# Designing a minibinder for a NifU domain protein

The target is the NIF system FeS cluster assembly NifU C-terminal domain-containing protein from Bacteroidota.

Target sequence: MPNQKAPSMTLEERIQRALAEVRPYLESDGGGIELVRIEPPRVYVRLLGACHVCSVNHTTMKLGVENSVRNHAPEILEVVALDYGV

Starting binder: SKKFPFDIKGKSIEEVRELFHRNAELAKDASEEELLELKDEFIDFAKENGISKKFEGKSEEEQLRIFKRQMFIYRGALGMSAEQIRAALRSLN

Structure prediction before any mutation:
């Protein structure tokens, strides 16, 4: 590749792709996910939607989110869920 | 968090981690018919281990949705700690 940096996606773009992969699984239960901020090696997200449904699956879904984020952005070691929404 | 009270059907945490990952890989590319078969096998596994509550009283369509979500989560199983595997098992109940 002739340019000095790969013309690949930015870290934020890679994280947004990871979240897009997760969204169908959250939205099928009435939930959602939003990126709040990126502070390597951490990413902060907010889980949204019907809180009792989201709360029941919160811990386990976090594992799926972390796996997706690591696959797209290996420099991220942890995903922190801030709130389950209103 | 609390220790899981028994080995899962005589399996170590390492064996469960591998089982979860293998099922997730099979489900990833499965045809619709294969996916239903994998779902039924997974529910049988969950029943045998007393962790099937999430599937009880659900339509086949709802069971499939729950199964697909679990398989998506289990794609990361090889990177999960023992505590994360236990948490994933508890989430089925």
């Amino acid at each position: 590749m002739p340019n000095q940096k790969a013309p690949s996606m930015t870290l934020e773009e890679r994280i947004q792709r990871a979240l897009a992969e997760v969204r169908p699984y959250l939205e099928s239960d009435g939930g959602g996910i939003e990126l709040v901020r990126i502070e390597p090696p951490r990413v902060y997200v907010r889980l949204l939607g019907a809180c009792h449904v989201c709360s029941v699956n919160h811990t386990t879904m976090k594992l799926g989110v972390e796996n997706s984020v690591r696959n797209h952005a290996p420099e991220i070691l942890e995903v922190v869920a801030l709130d389950y929404g209103v | 968090s609390k220790k899981f009270p028994f080995d899962i059907k005589g399996k170590s945490i390492e064996e469960v981690r591998e089982l979860f990952h293998r099922n997730a890989e099979l489900a990833k590319d499965a045809s619709e018919e294969e996916l239903l078969e994998l779902k039924d096998e997974f529910i049988d596994f969950a029943k045998e281990n007393g962790i099937s509550k999430k599937f009880e009283g659900k339509s086949e369509e709802e069971q499939l949705r729950i199964f697909k979500r679990q398989m998506f989560i289990y794609r990361g199983a090889l990177g999960m700690s023992a505590e994360q595997i236990r948490a994933a098992l508890r989430s089925l109940n």

All structures and binding effects here are computed predictions, and none has been tested by experiment.

## Round 1: A87I

Imagine a binder that differs only by A87I from the template, the best design so far. How does its affinity compare?

It is predicted to be higher, and this variant becomes the template. In binder helix 4, A87 has no steady contact with the target, whereas I87 rests against target T59. The larger hydrophobic side chain probably spans a gap that alanine cannot.

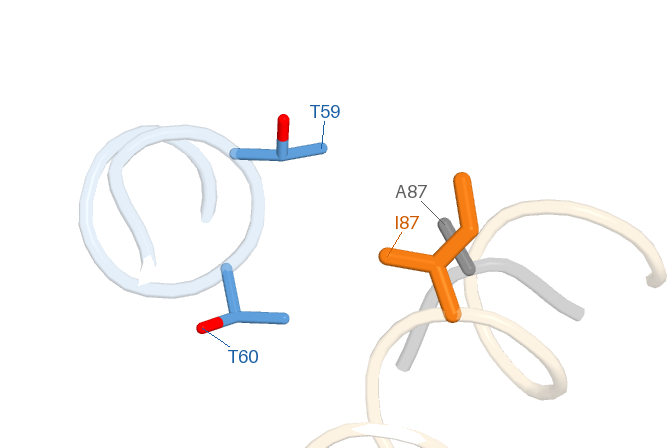
A87I is shown with the old side chain in gray, the new one in orange, and target T59 and T60 in blue. The close-ups each come from a single predicted structure, whose polar contacts are dashed; the description keeps to bonds found in a majority of the models.

## Round 2: R65L

Does the replacement R65L give the binder a firmer hold on the target?

No, the predicted hold is far weaker, so the template stays. R65, in binder helix 3, only grazes target S28, yet the leucine variant cannot be placed reliably on the target. So light a contact does not explain so large a loss.

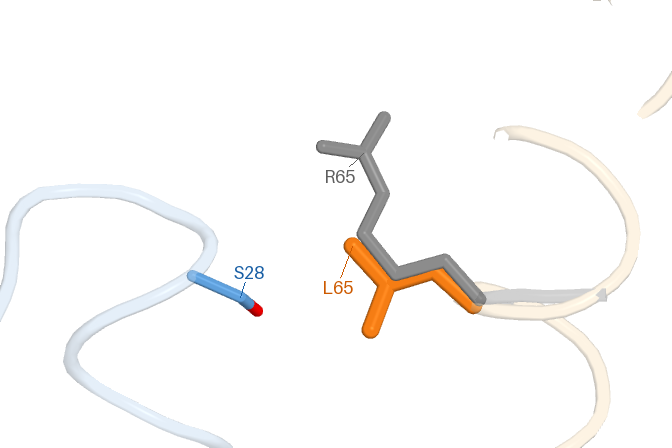
R65L is overlaid on the template's pose, near target S28.

## Round 3: R69L and R75E

A variant with R69L and R75E binds about as well as the template. True or false?

False: it is predicted to bind far worse and is dropped. In binder helix 3, R69 forms a salt bridge with target D29 and leans on target M61, while R75 pairs with target E21. The variant has no dependable binding position. Removing a positive charge near one acidic residue and putting a negative charge near the other could both hurt.

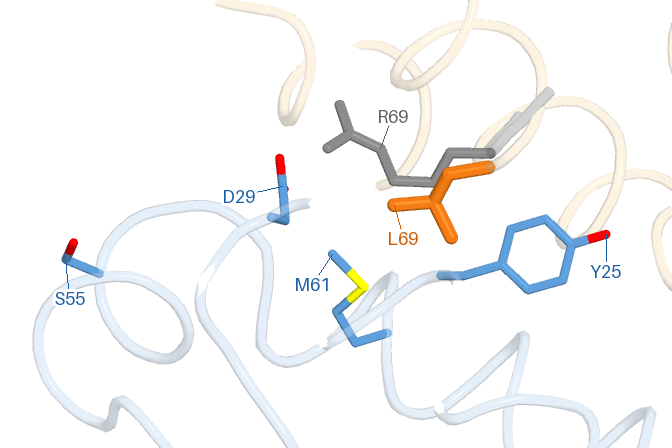
R69L appears with target Y25, D29, S55 and M61.

## Round 4: R75A and Q84E

Suppose the template receives R75A and Q84E. What happens to its affinity?

Predicted affinity falls sharply, and neither replacement is kept. Alanine cannot reproduce binder R75's salt bridge with target E21, and glutamate adds a charge where Q84, in binder helix 4, meets the hydrophobic target L63. Either could be responsible, and the variant's placement is too uncertain to show new contacts.

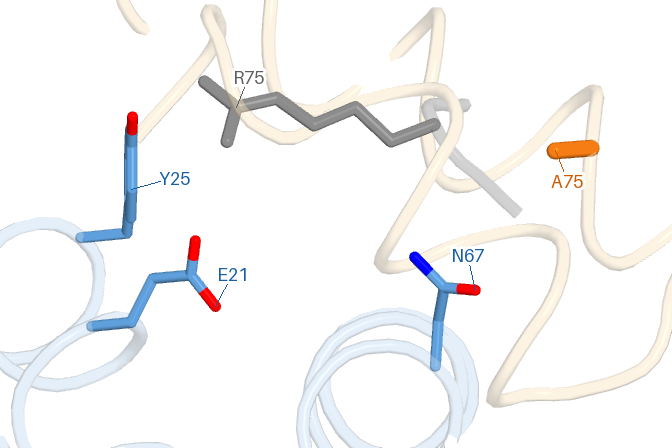
R75A is laid onto the template's pose, with target E21, Y25 and N67.

## Round 5: G76L

With G76L, does the binder grip the target more tightly?

No, its modeled grip is much looser, and glycine stays. G76, in binder helix 3, just brushes target N67, and the leucine variant finds no convincing fit. Glycine's lack of a side chain may let the helix approach the target closely, leaving no room for leucine.

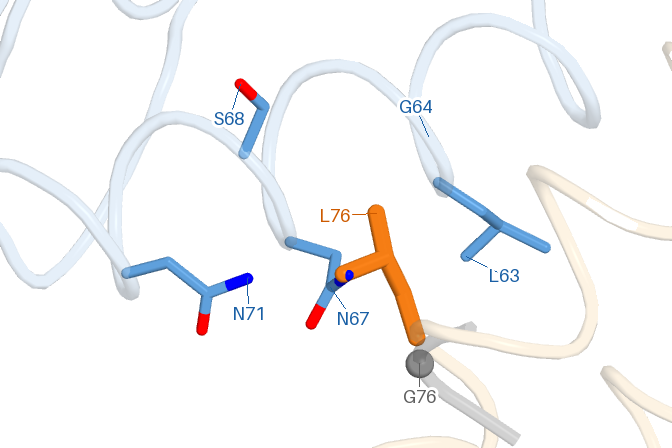
G76L is superimposed on the template's pose, with target L63, G64, N67, S68 and N71.

## Round 6: R69T and Q84F

Is it true that R69T and Q84F together leave binding about the same?

No, computed binding is far worse, and the template is unchanged. Threonine cannot supply the charge that binder R69 offers target D29, and phenylalanine may be too bulky where binder Q84 meets target L63. The variant lacks a reliable placement, and the two effects cannot be separated.

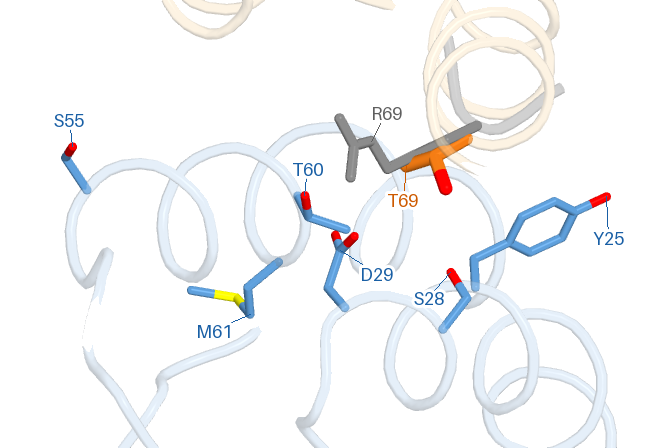
R69T is shown among target Y25, S28, D29, S55, T60 and M61.

## Round 7: K68R and A88V

Picture the template with K68R and A88V. Is its affinity higher, lower or similar?

It is expected to be higher, and both replacements carry forward. Position 68, in binder helix 3, only skims target Y25 with either side chain. In helix 4, V88 settles against target T60, which A88 hardly reaches, while binder S91 loses its packing there. Valine's added hydrophobic surface is a plausible cause, though it is not tested alone.

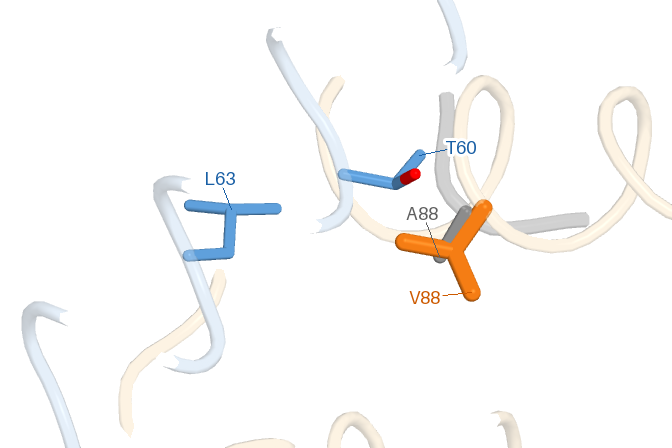
A88V is drawn beside target T60 and L63.

## Round 8: D7S and I73V

If the replacements are D7S and I73V, does the binder hold on more firmly?

Yes, the prediction is a firmer hold, and both join the template. Binder loop position 7 has no steady target contact before or after. In helix 3, I73 lies against target T60 and M61, while the shorter V73 keeps only T60. These contacts do not explain the gain, which could come from either replacement.

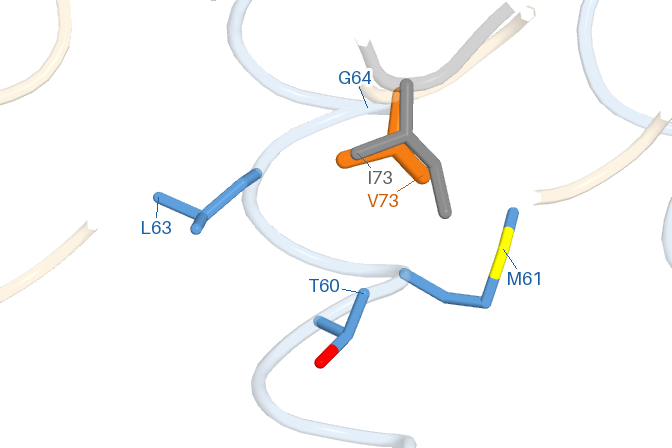
I73V appears with target T60, M61, L63 and G64.

## Round 9: K54R and Q84M

The template and a variant with K54R and Q84M bind about equally. True or false?

False: predicted binding is far weaker, and the pair is discarded. In the template, binder loop residue K54 has no lasting target contact, and Q84 rests on target L63. Methionine might seem a natural partner for leucine, yet no trustworthy complex emerges, and the contacts do not say why.

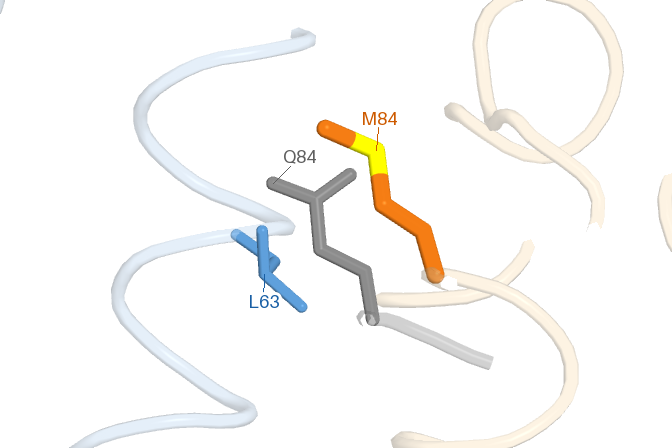
Q84M is shown next to target L63.

## Round 10: R65K, Q70L and S91T

Imagine adding R65K, Q70L and S91T. How does affinity compare with the template's?

It is predicted to be roughly unchanged, so the template stays. Binder R65 by now contacts target S28 and forms a salt bridge with D29, and K65 does neither. However, binder L70 meets target V56, while binder T91 sits against target V56 and T60 and hydrogen-bonds to the latter. Contacts also shift at binder K54 and R69, and the gains and losses may cancel.

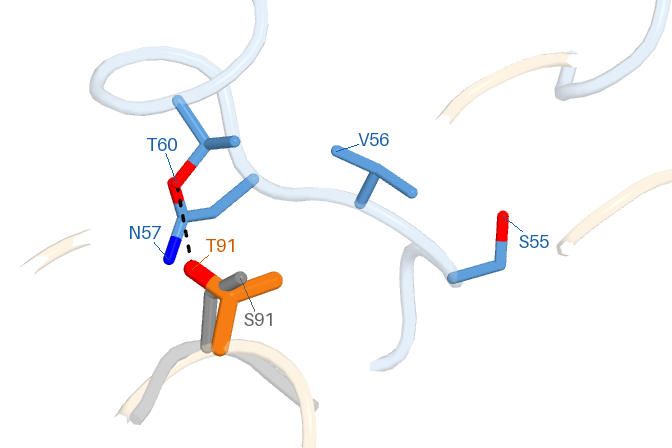
S91T is drawn with target S55, V56, N57 and T60.

## Round 11: F72W, V73T and Q84M

Do F72W, V73T and Q84M tighten the binder's hold?

No, the modeled hold is far weaker, and none is kept. In binder helix 3, F72 nestles among target E21, V22, Y25, M61 and G64, and V73 meets target T60. Tryptophan may crowd this site, and threonine may be too polar. But the variant's placement is uncertain, and Q84M also features in round 9's loss.

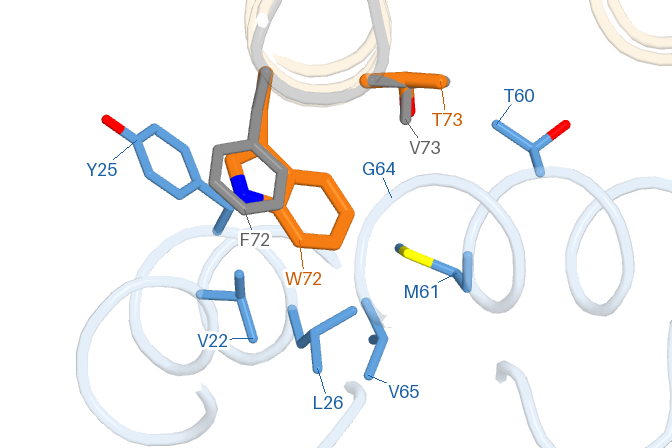
F72W and V73T appear with target V22, Y25, L26, T60, M61, G64 and V65.

## Round 12: Q70I

Q70I makes little difference to binding. True or false?

False: the variant is predicted to bind worse, so the template stands. Q70, in binder helix 3, lightly touches target T60, while I70 makes no steady target contact. Isoleucine branches close to the backbone, a shape that may reach the target poorly from here.

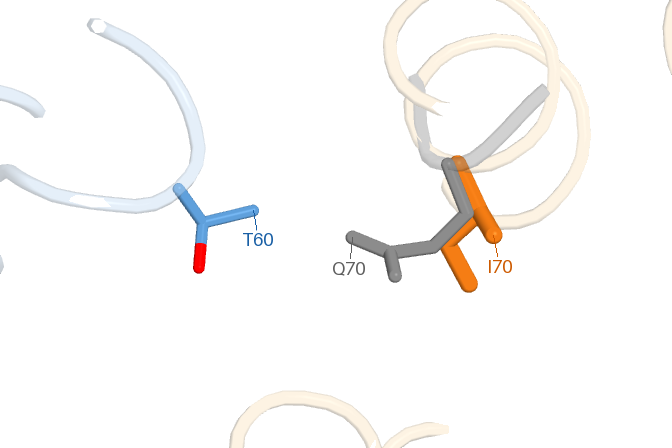
Q70I is shown with target T60.

## Round 13: F20L, R69K and Q70M

Consider a version with F20L, R69K and Q70M. Where does its affinity stand?

Its computed affinity is higher, and it becomes the template. Binder K69 keeps arginine's contact with target Y25 and salt bridge with D29, trades M61 for V56, and adds hydrogen bonds to S28 and S55. Binder M70 lies across target V56 and T60, while position 20, in binder helix 1, still has no steady target contact. The new contacts probably help, though no replacement is isolated.

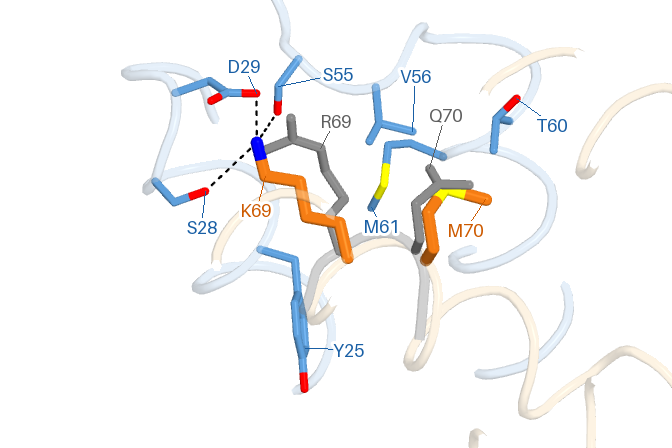
R69K and Q70M are drawn among target Y25, S28, D29, S55, V56, T60 and M61.

## Round 14: I66Y and R68L

Does a binder carrying I66Y and R68L cling more firmly?

No, it is expected to cling far less firmly and is set aside. In binder helix 3, I66 grazes target S55 and R68 grazes target Y25. The variant has no credible bound position, a loss these faint contacts do not account for.

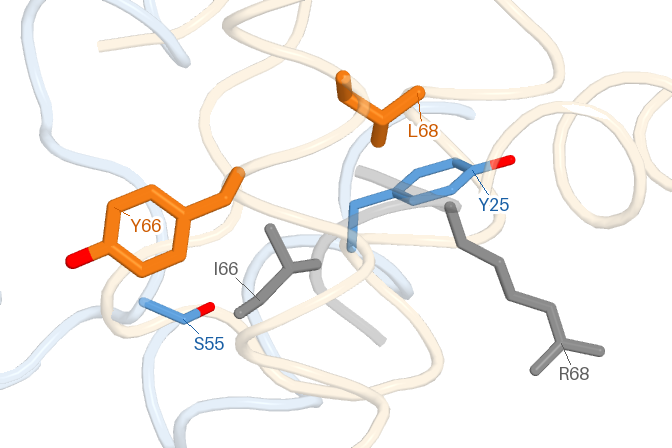
I66Y and R68L are overlaid on the template's pose, near target Y25 and S55.

## Round 15: R65Q and F72L

Is it true that a variant with R65Q and F72L matches the template?

No, predicted binding is far poorer, and the template remains. Binder R65 now only brushes target S28, while F72 rests against target E21, V22, Y25 and G64. The variant cannot be positioned with confidence. Leucine may underfill the ring's site, but replacing R65 alone is costly in round 2, so either change could matter.

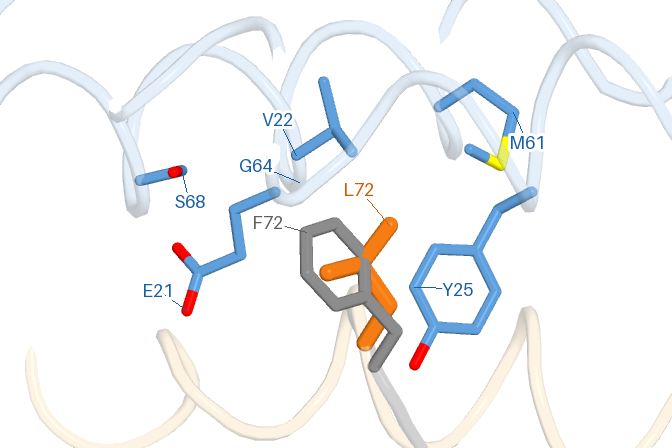
F72L appears with target E21, V22, Y25, M61, G64 and S68.

## Round 16: R75M

Suppose the only change is R75M. How does affinity compare?

It is predicted to be far lower, and arginine stays. Binder R75 now just skims target E21, Y25 and N67, yet the methionine variant yields no reliable complex. Attraction to E21 may matter even without a steady salt bridge, an inference that also fits the variants carrying R75E and R75A.

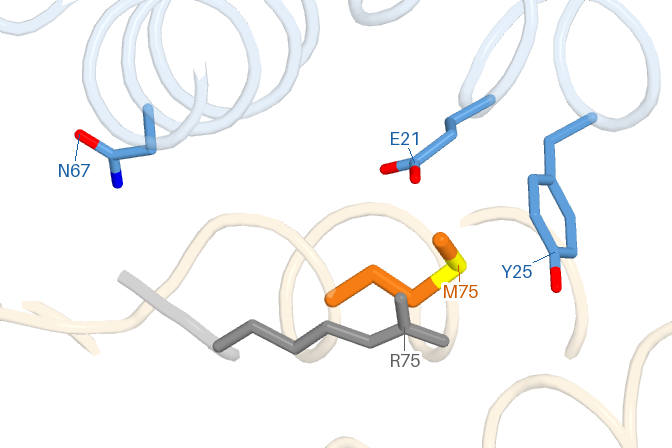
R75M is shown with target E21, Y25 and N67.

## What this target wants from a binder

The best design comes from round 13 and is predicted to bind far better than the start, with a confidently modeled interface. It carries D7S, F20L, K68R, R69K, Q70M, I73V, A87I and A88V.

Final binder: SKKFPFSIKGKSIEEVRELLHRNAELAKDASEEELLELKDEFIDFAKENGISKKFEGKSEEEQLRIFRKMMFVYRGALGMSAEQIRIVLRSLN

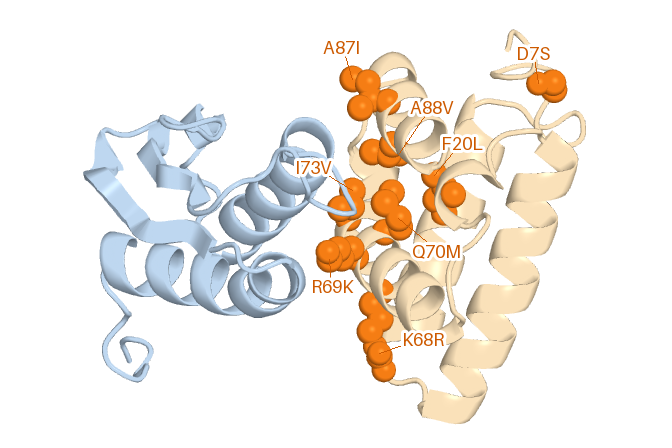
The whole final complex has the target in pale blue, the binder in pale orange, and side chains that differ from the start as orange spheres.

The predictions favor an interface centered on binder helix 3. It offers a positive side chain at 69 for target D29, with lysine also hydrogen-bonding to target S28 and S55. Hydrophobic residues follow: flexible M70 for target V56 and T60, aromatic F72 for target E21, V22, Y25 and G64, and compact V73 for target T60 and M61.

Around this core, binder K54 hydrogen-bonds to the backbone of target S55, binder M80 and Q84 cover target L63, and binder S91 meets target T60. Isoleucine is favored at binder position 87, and possibly valine at 88, though neither is a main contact in the final model.

The predictions argue against losing the binder's positive charge at 65 or 75 and against bulk at G76, however light their contacts look. Variants that neutralize binder position 69 or replace F72 or Q84 also fare badly, though always alongside other changes.